# Reading a minibinder's interface with XisI

The target is the XisI protein from Bacteroidota.

Target sequence: MEKIKQYQQIIASTLKEYATSNVPGMEDEVLLDFENNHFQLVTVGWNDGKYLFLPLFHLDIKPDGKIWLMVNNTDVRIAEVLVTKGVPRMDIVLGFQPQAIREYSDYAAA

Starting minibinder: MKKYEEGEGIPVVYLNEDDELEVKTKEEVMELYKGYDYDGPFLPYEQFEPAYEKAKTNPKLKEELKEFLRELRKKQ

Folding the sequences together gives this model.
């Protein structure tokens, strides 16, 4: 299986695993664009009279095959979850961090 | 899983009034600065923890984190 297809499947299964809202009026929705390699988990709905649209995770697979974590609005270390599922650390970029900070991480700077 | 937009009790990294990096819950910061027009910026601790912890002994990284928070503040 091509590496990019493997990563697509890992990302899709991971996002589905975290789509577990139990708040009435709120829904966790998995958005998968396999054609353009954009993947998102979003929570949307009404909570305590407030309308929310909050991307929880947003991941891109770039043409070089690396996974860029562009959004993480949770306490989950999604990069480590990907590592446990077989993604090498050097194929993961913490895109929500500035590059100067990424240089100090355990993941790829770019 | 905690969701930061909804989360009370979520730890955040922020720049305190002494220009130092500090970790508190979002509620604690909002209560500490009650009466001031302070609404961040905040970095989710869990997503920035390795950088924050390394910054304690790495002045260059510490300044990079402070500059990032200052940049975010300018965009508010």
């Amino acid at each position: 299986m091509e590496k990019i297809k493997q990563y697509q499947q890992i990302i899709a299964s991971t996002l589905k695993e975290y789509a577990t809202s139990n708040v009435p009026g709120m829904e966790d929705e998995v958005l998968l664009d396999f054609e353009n390699n954009h993947f998102q988990l979003v929570t949307v709905g009404w909570n305590d009279g407030k309308y929310l649209f909050l991307p929880l995770f947003h991941l891109d697979i770039k043409p070089d095959g690396k996974i860029w974590l562009m959004v993480n609005n949770t306490d989950v270390r999604i990069a480590e979850v990907l590592v446990t599922k077989g993604v090498p650390r050097m194929d993961i970029v913490l895109g929500f961090q500035p590059q100067a900070i990424r240089e100090y991480s355990d993941y790829a700077a770019a | 899983m905690k969701k930061y937009e909804e989360g009370e009790g979520i730890p955040v990294v922020y720049l305190n009034e002494d220009d130092e990096l500090e970790v508190k819950t979002k509620e604690e910061v909002m209560e500490l600065y009650k009466g001031y027009d302070y609404d961040g910026p905040f970095l989710p601790y869990e997503q920035f923890e390795p950088a924050y912890e390394k910054a304690k002994t790495n002045p260059k990284l510490k300044e990079e984190l402070k500059e990032f928070l200052r940049e975010l503040r300018k965009k508010q």

All structures and binding effects here are computed predictions, not experimental measurements.

## 1. Leu61 to Phe

How does mutating binder Leu61 to Phe affect binding? Predicted strength falls sharply. Leucine, in helix 3, rests against target Ile101 and Tyr104, whereas the mutant cannot be placed reliably. Perhaps the ring is too bulky. The starting design remains the template, our best so far.

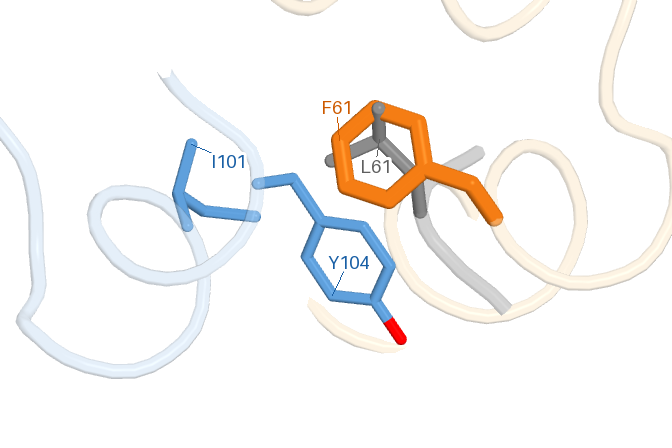
Binder Leu61 (old side chain, gray) to Phe (new, orange), with target Ile101 and Tyr104 (blue). These views use one predicted model apiece and draw its polar contacts as dashes; the text follows the consensus of the predictions, so the two can differ.

## 2. Phe68 to Tyr

Does Phe68 to Tyr improve the fit? Yes, predicted binding improves. Either ring on helix 3 lies against target Pro98, so the contacts leave the hydroxyl's benefit unexplained. Tyr68 joins the template.

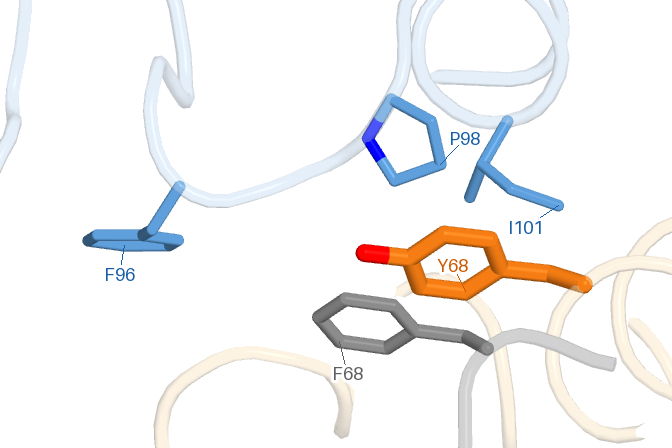
Phe68 to Tyr, with target Phe96, Pro98 and Ile101.

## 3. Glu49 to Trp, Lys60 to Arg

What word describes the effect of Glu49 to Trp with Lys60 to Arg? Improvement, the model predicts. In helix 2, position 49 trades a salt bridge to target Arg77 for packing against Arg77 and Glu80. Position 60 still touches target Tyr104. Both mutations carry forward, though neither can be credited alone.

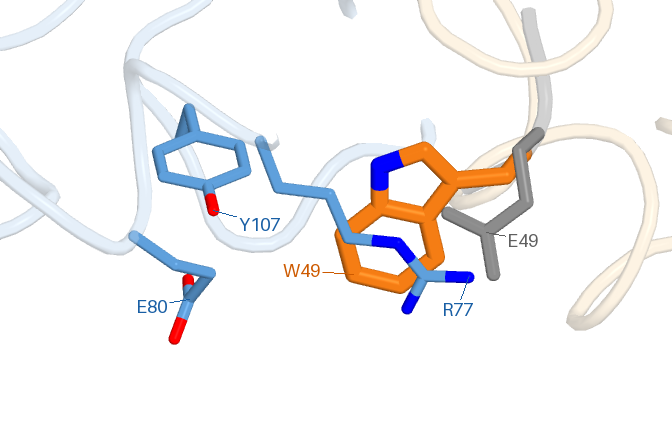
Glu49 to Trp, with target Arg77, Glu80 and Tyr107.

## 4. Arg60 to Lys, Glu64 to Asn

Is binding enhanced by Arg60 to Lys with Glu64 to Asn? No, it is predicted to diminish. Lys60 keeps contact with target Tyr104, but the shorter Asn64 leaves that ring and hydrogen-bonds to the target's Ala100 backbone. Either mutation could be responsible, and neither is kept.

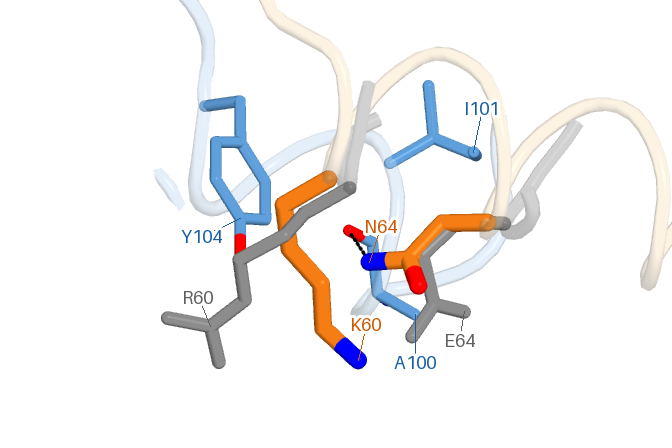
Arg60 to Lys and Glu64 to Asn, with target Ala100 and Tyr104.

## 5. Glu46 to Lys, Glu64 to His

What do Glu46 to Lys and Glu64 to His do to binding? Computed strength drops steeply. Glu46 only grazes the target, while Lys46 packs against its Asn72 and Asn73, and His64 adds a hydrogen bond to its Tyr104. However, binder Gln47 loses its bond to the target's Asn72 backbone, which may contribute to the drop.

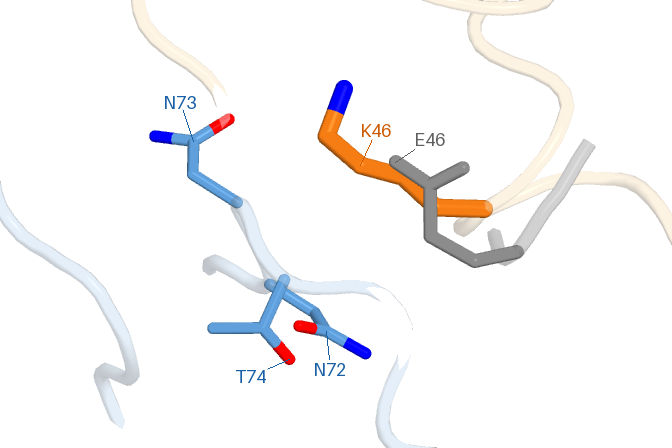
Glu46 to Lys, with target Asn72, Asn73 and Thr74.

## 6. Lys3 to Leu, Tyr68 to Ile

Do Lys3 to Leu and Tyr68 to Ile improve complementarity? No, modelled binding worsens greatly, and no dependable complex emerges. Lys3, in the N-terminal loop, touches target Leu56 and forms a salt bridge with Asp28 that leucine cannot make. Isoleucine removes the ring beside target Pro98. Either loss could matter.

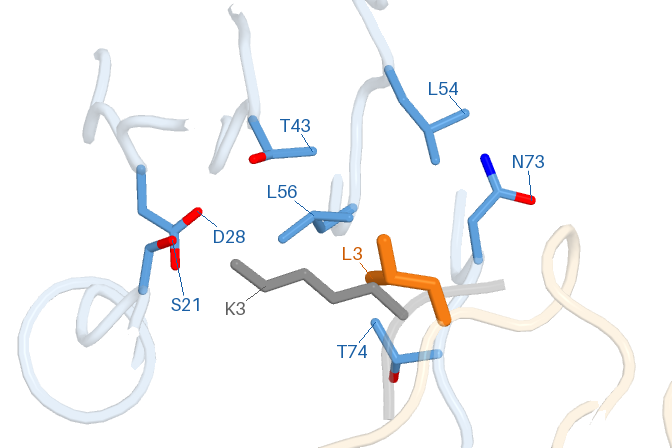
Lys3 to Leu, with target Asp28 and Leu56.

## 7. Leu61 to Met

What follows from Leu61 to Met? Decline, by prediction. Methionine still meets target Ile101 and Tyr104, and binder Glu46 gains a salt bridge to target Arg77, but binder Asn58 leaves Tyr104. With phenylalanine also disfavored, leucine's shape seems to matter beyond its hydrophobicity.

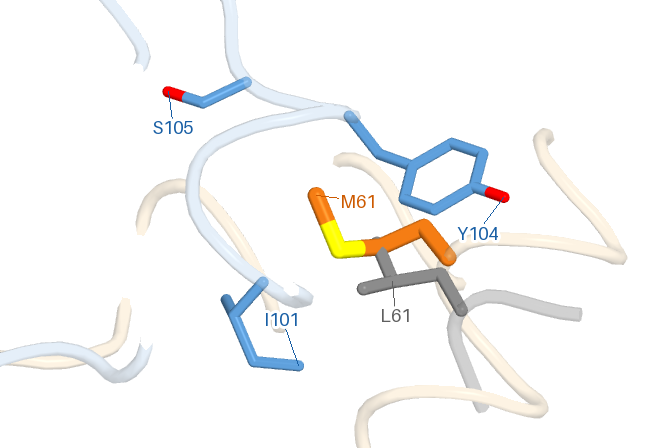
Leu61 to Met, with target Ile101, Tyr104 and Ser105.

## 8. Glu5 to Arg

Does Glu5 to Arg enhance binding? No, the prediction is essentially unaltered. Both loop side chains lean on target Leu52, a contact apparently indifferent to charge. Binder Glu46 again pairs with target Arg77 without evident benefit, and the template stands.

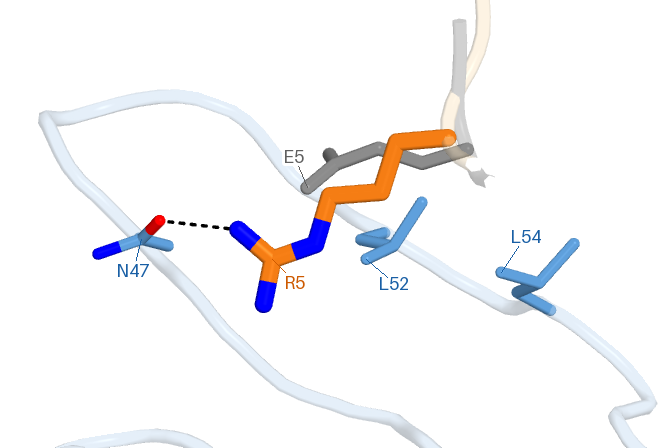
Glu5 to Arg, with target Asn47, Leu52 and Leu54.

## 9. Lys3 to Arg, Lys54 to Phe

How do Lys3 to Arg and Lys54 to Phe affect binding? Expected strength decreases. Arg3 preserves the contacts with target Asp28 and Leu56. Phe54, in helix 2, packs against target Tyr104 but forfeits lysine's hydrogen bond to that residue's backbone and its salt bridge with target Asp106. That seems the likelier cost.

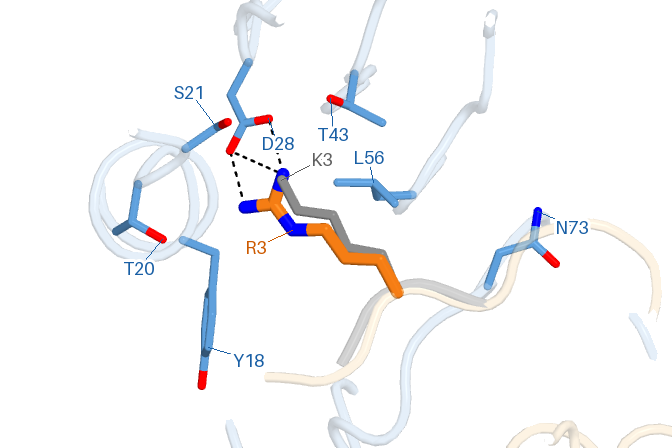
Lys3 to Arg, with target Asp28 and Leu56.

## 10. Trp49 to Glu, Pro50 to Glu

Do Trp49 to Glu and Pro50 to Glu make a better match? Yes, predicted binding improves. Glu49 restores the salt bridge with target Arg77. Where proline hardly reaches the target, Glu50 hydrogen-bonds to its Ser105 and Asp106 backbone, plausibly outweighing repulsion from the Asp106 side chain. This design becomes the template.

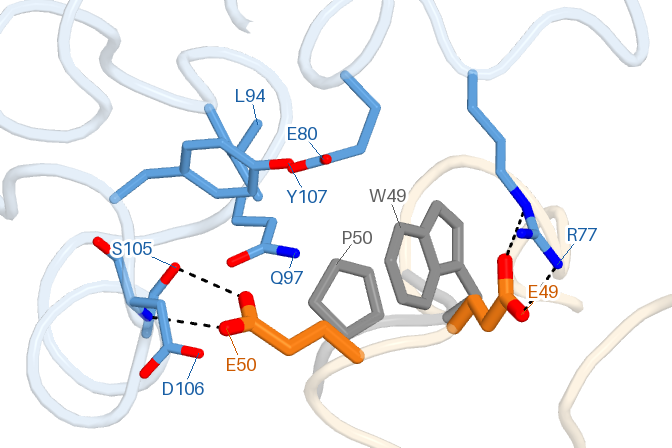
Trp49 to Glu and Pro50 to Glu, with target Arg77, Ser105 and Asp106.

## 11. Lys54 to Ser, Tyr68 to Leu

Which word sums up Lys54 to Ser with Tyr68 to Leu? Decline, predicted to be large. Serine seems too short to reach target Tyr104 and Asp106, and binder Glu50 loses its bond to target Ser105. Leu68 touches target Pro98 but misses Ile101, which tyrosine reaches in this template. Both mutations may contribute.

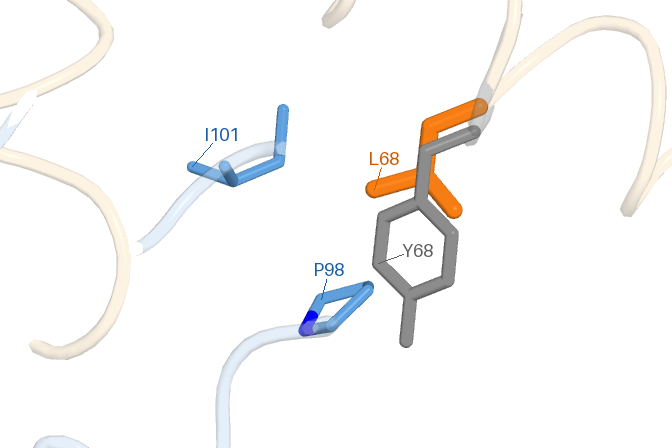
Tyr68 to Leu, with target Pro98 and Ile101.

## 12. Glu49 to Ile

Is binding enhanced by Glu49 to Ile? No, computed binding diminishes. Isoleucine gives up the salt bridge with target Arg77 and, unlike tryptophan, finds no lasting contact in exchange. The bond between binder Glu50 and target Ser105 also disappears.

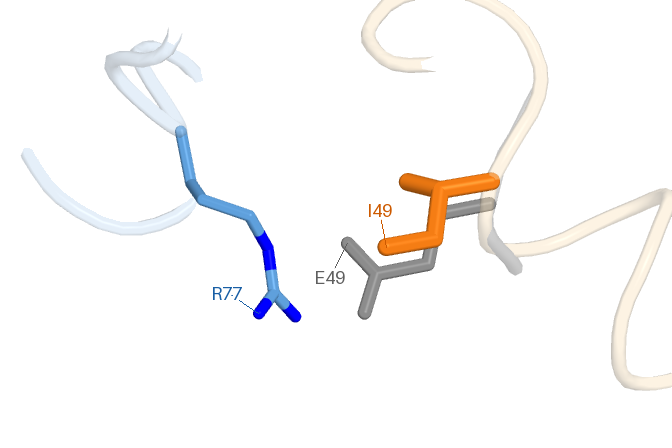
Glu49 to Ile, with target Arg77.

## 13. Glu50 to Lys, Asn58 to Tyr

What is the impact of Glu50 to Lys with Asn58 to Tyr? Predicted binding strength plunges. Lys50 pairs with target Asp106, but sacrifices glutamate's hydrogen bonds and approaches the target's positive Arg89. Loop residue 58 still touches target Tyr104, while binder Arg60 and Glu64 lose that contact and binder Lys54 loses its salt bridge.

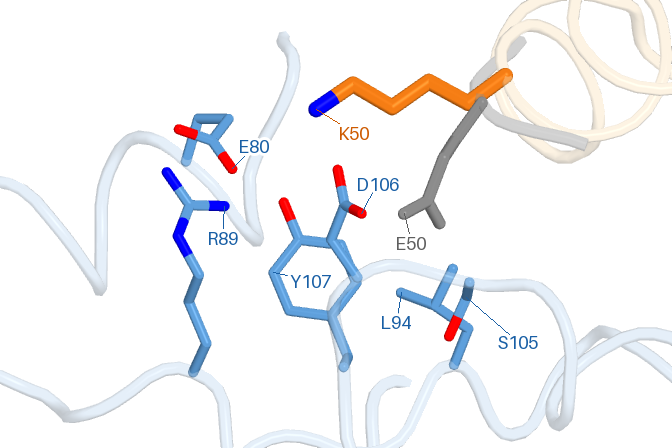
Glu50 to Lys, with target Arg89, Ser105 and Asp106.

## 14. Phe48 to Val, Leu65 to Glu

Do Phe48 to Val and Leu65 to Glu improve the fit? No, modelled binding is far worse, and the binder's placement becomes uncertain. In the template, Phe48 covers target Gln97 and Pro98, and Leu65 meets target Ile101. Shrinking one side chain and charging the other probably undermines this packing.

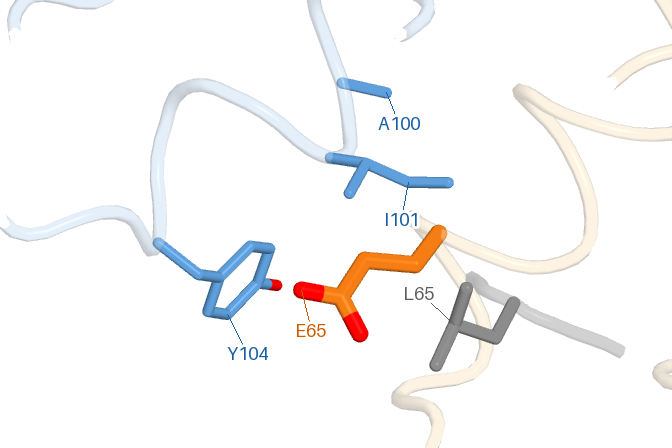
Leu65 to Glu, overlaid on the template's pose, with target Ala100, Ile101 and Tyr104.

## 15. Glu50 to Ile

What does Glu50 to Ile bring? Decline, and the model makes it steep. Isoleucine only brushes target Asp106 and Tyr107, and binder Glu64 slips off target Tyr104. Relieving charge repulsion apparently cannot repay the lost hydrogen bonds.

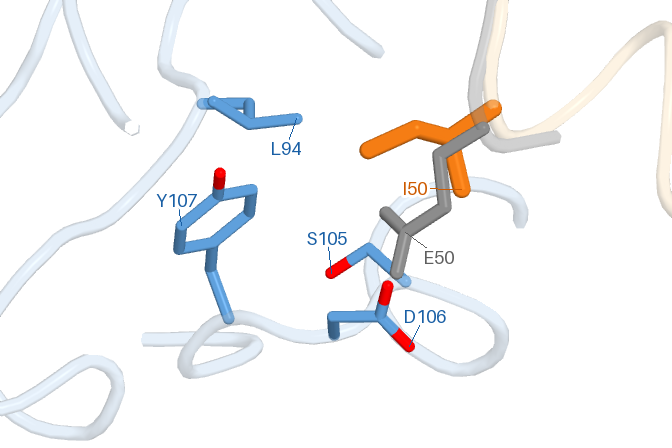
Glu50 to Ile, with target Ser105, Asp106 and Tyr107.

## 16. Lys2 to Val, Phe48 to His

Do Lys2 to Val and Phe48 to His enhance binding? No, it is predicted to stay about the same. Position 2 bonds to target Asp75 through its backbone, which valine preserves. His48 exchanges target Pro98 for Phe96 and hydrogen-bonds to Gln97. Elsewhere in the binder, Tyr4 gains a hydrogen bond, Gln47 rearranges its bonds and Arg60 loses its packing. These shifts may cancel, and the template stays.

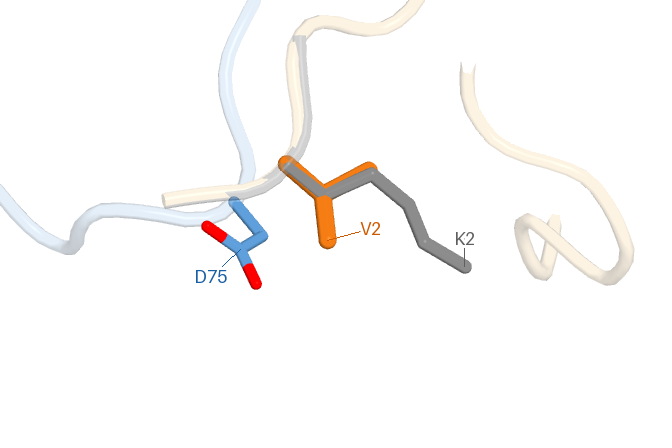
Lys2 to Val, with target Asp75.

## 17. Glu50 to Lys

How does Glu50 to Lys alone affect binding? Predicted strength decreases greatly. Here lysine holds no consistent contact, and the bonds to target Ser105 and the Asp106 backbone vanish. This mutation is therefore costly even without Asn58 to Tyr.

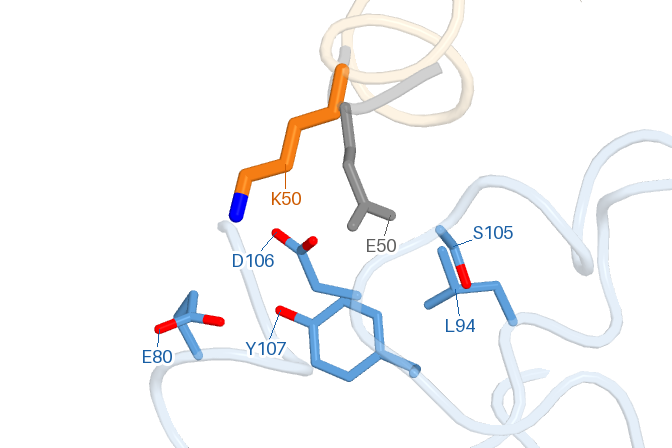
Glu50 to Lys, with target Ser105, Asp106 and Tyr107.

## 18. Met1 to Tyr, Lys3 to Ala

Do Met1 to Tyr and Lys3 to Ala improve complementarity? No, expected binding worsens. Met1 nestles among target Tyr18, Phe57, Thr74 and Val76. Tyrosine keeps only Thr74 of these, turning to touch target Leu56 and hydrogen-bond to Asp28. Ala3 loses lysine's salt bridge and scarcely reaches the surface, so either mutation could be costly.

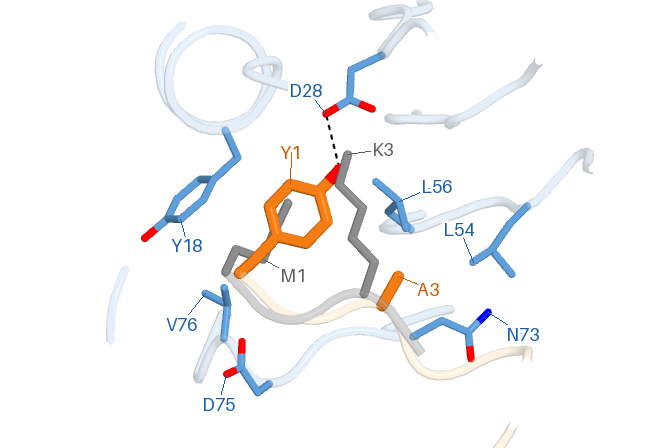
Met1 to Tyr and Lys3 to Ala, with target Tyr18, Asp28 and Leu56.

## 19. Met1 to Arg, Leu61 to Val

What word fits Met1 to Arg with Leu61 to Val? Decline, predicted to be severe. Arginine only skims methionine's largely nonpolar site, which probably suits its charge poorly. Val61 still meets target Tyr104, and binder Phe48 gains contact with target Ile101, but binder Asn58 and Leu65 lose their packing. The two mutations' effects cannot be separated.

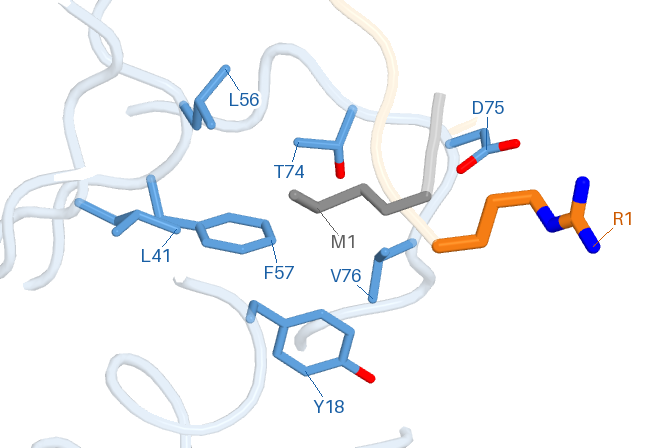
Met1 to Arg, with target Tyr18, Phe57, Thr74 and Val76.

## What XisI wants from a binder

Design 10 is the best overall, predicted to bind far better than the start, with a confidently modelled interface. It carries Pro50 to Glu, Lys60 to Arg and Phe68 to Tyr.

Final sequence: MKKYEEGEGIPVVYLNEDDELEVKTKEEVMELYKGYDYDGPFLPYEQFEEAYEKAKTNPRLKEELKEYLRELRKKQ

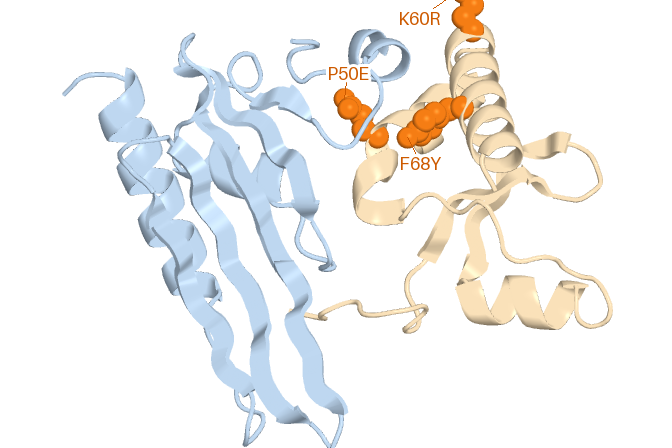
The final complex, with the target pale blue, the binder pale orange and side chains that differ from the start as orange spheres.

In the binder's N-terminal loop, the predictions favor methionine at 1 against target Tyr18 and Phe57, and a positive side chain at 3 for target Asp28. Positions 2 and 4 bond through their backbones, and 2 and 5 appear tolerant of change.

On helix 2, they favor specific polar partners: Glu49 for target Arg77, Lys54 for target Asp106 and, most clearly, Glu50 accepting hydrogen bonds from target Ser105 and the Asp106 backbone. On helix 3, they favor Leu61, Leu65 and Tyr68 along the target's Pro98, Ile101 and Tyr104, with binder Arg60 and Glu64 also meeting Tyr104.

The predictions argue against isoleucine at 49 or 50, lysine at 50 and reshaping Leu61. Less certainly, because those mutations come in pairs, they discourage charge at 1 or 65, losing the charge at 3 or 54, and removing the ring at 68.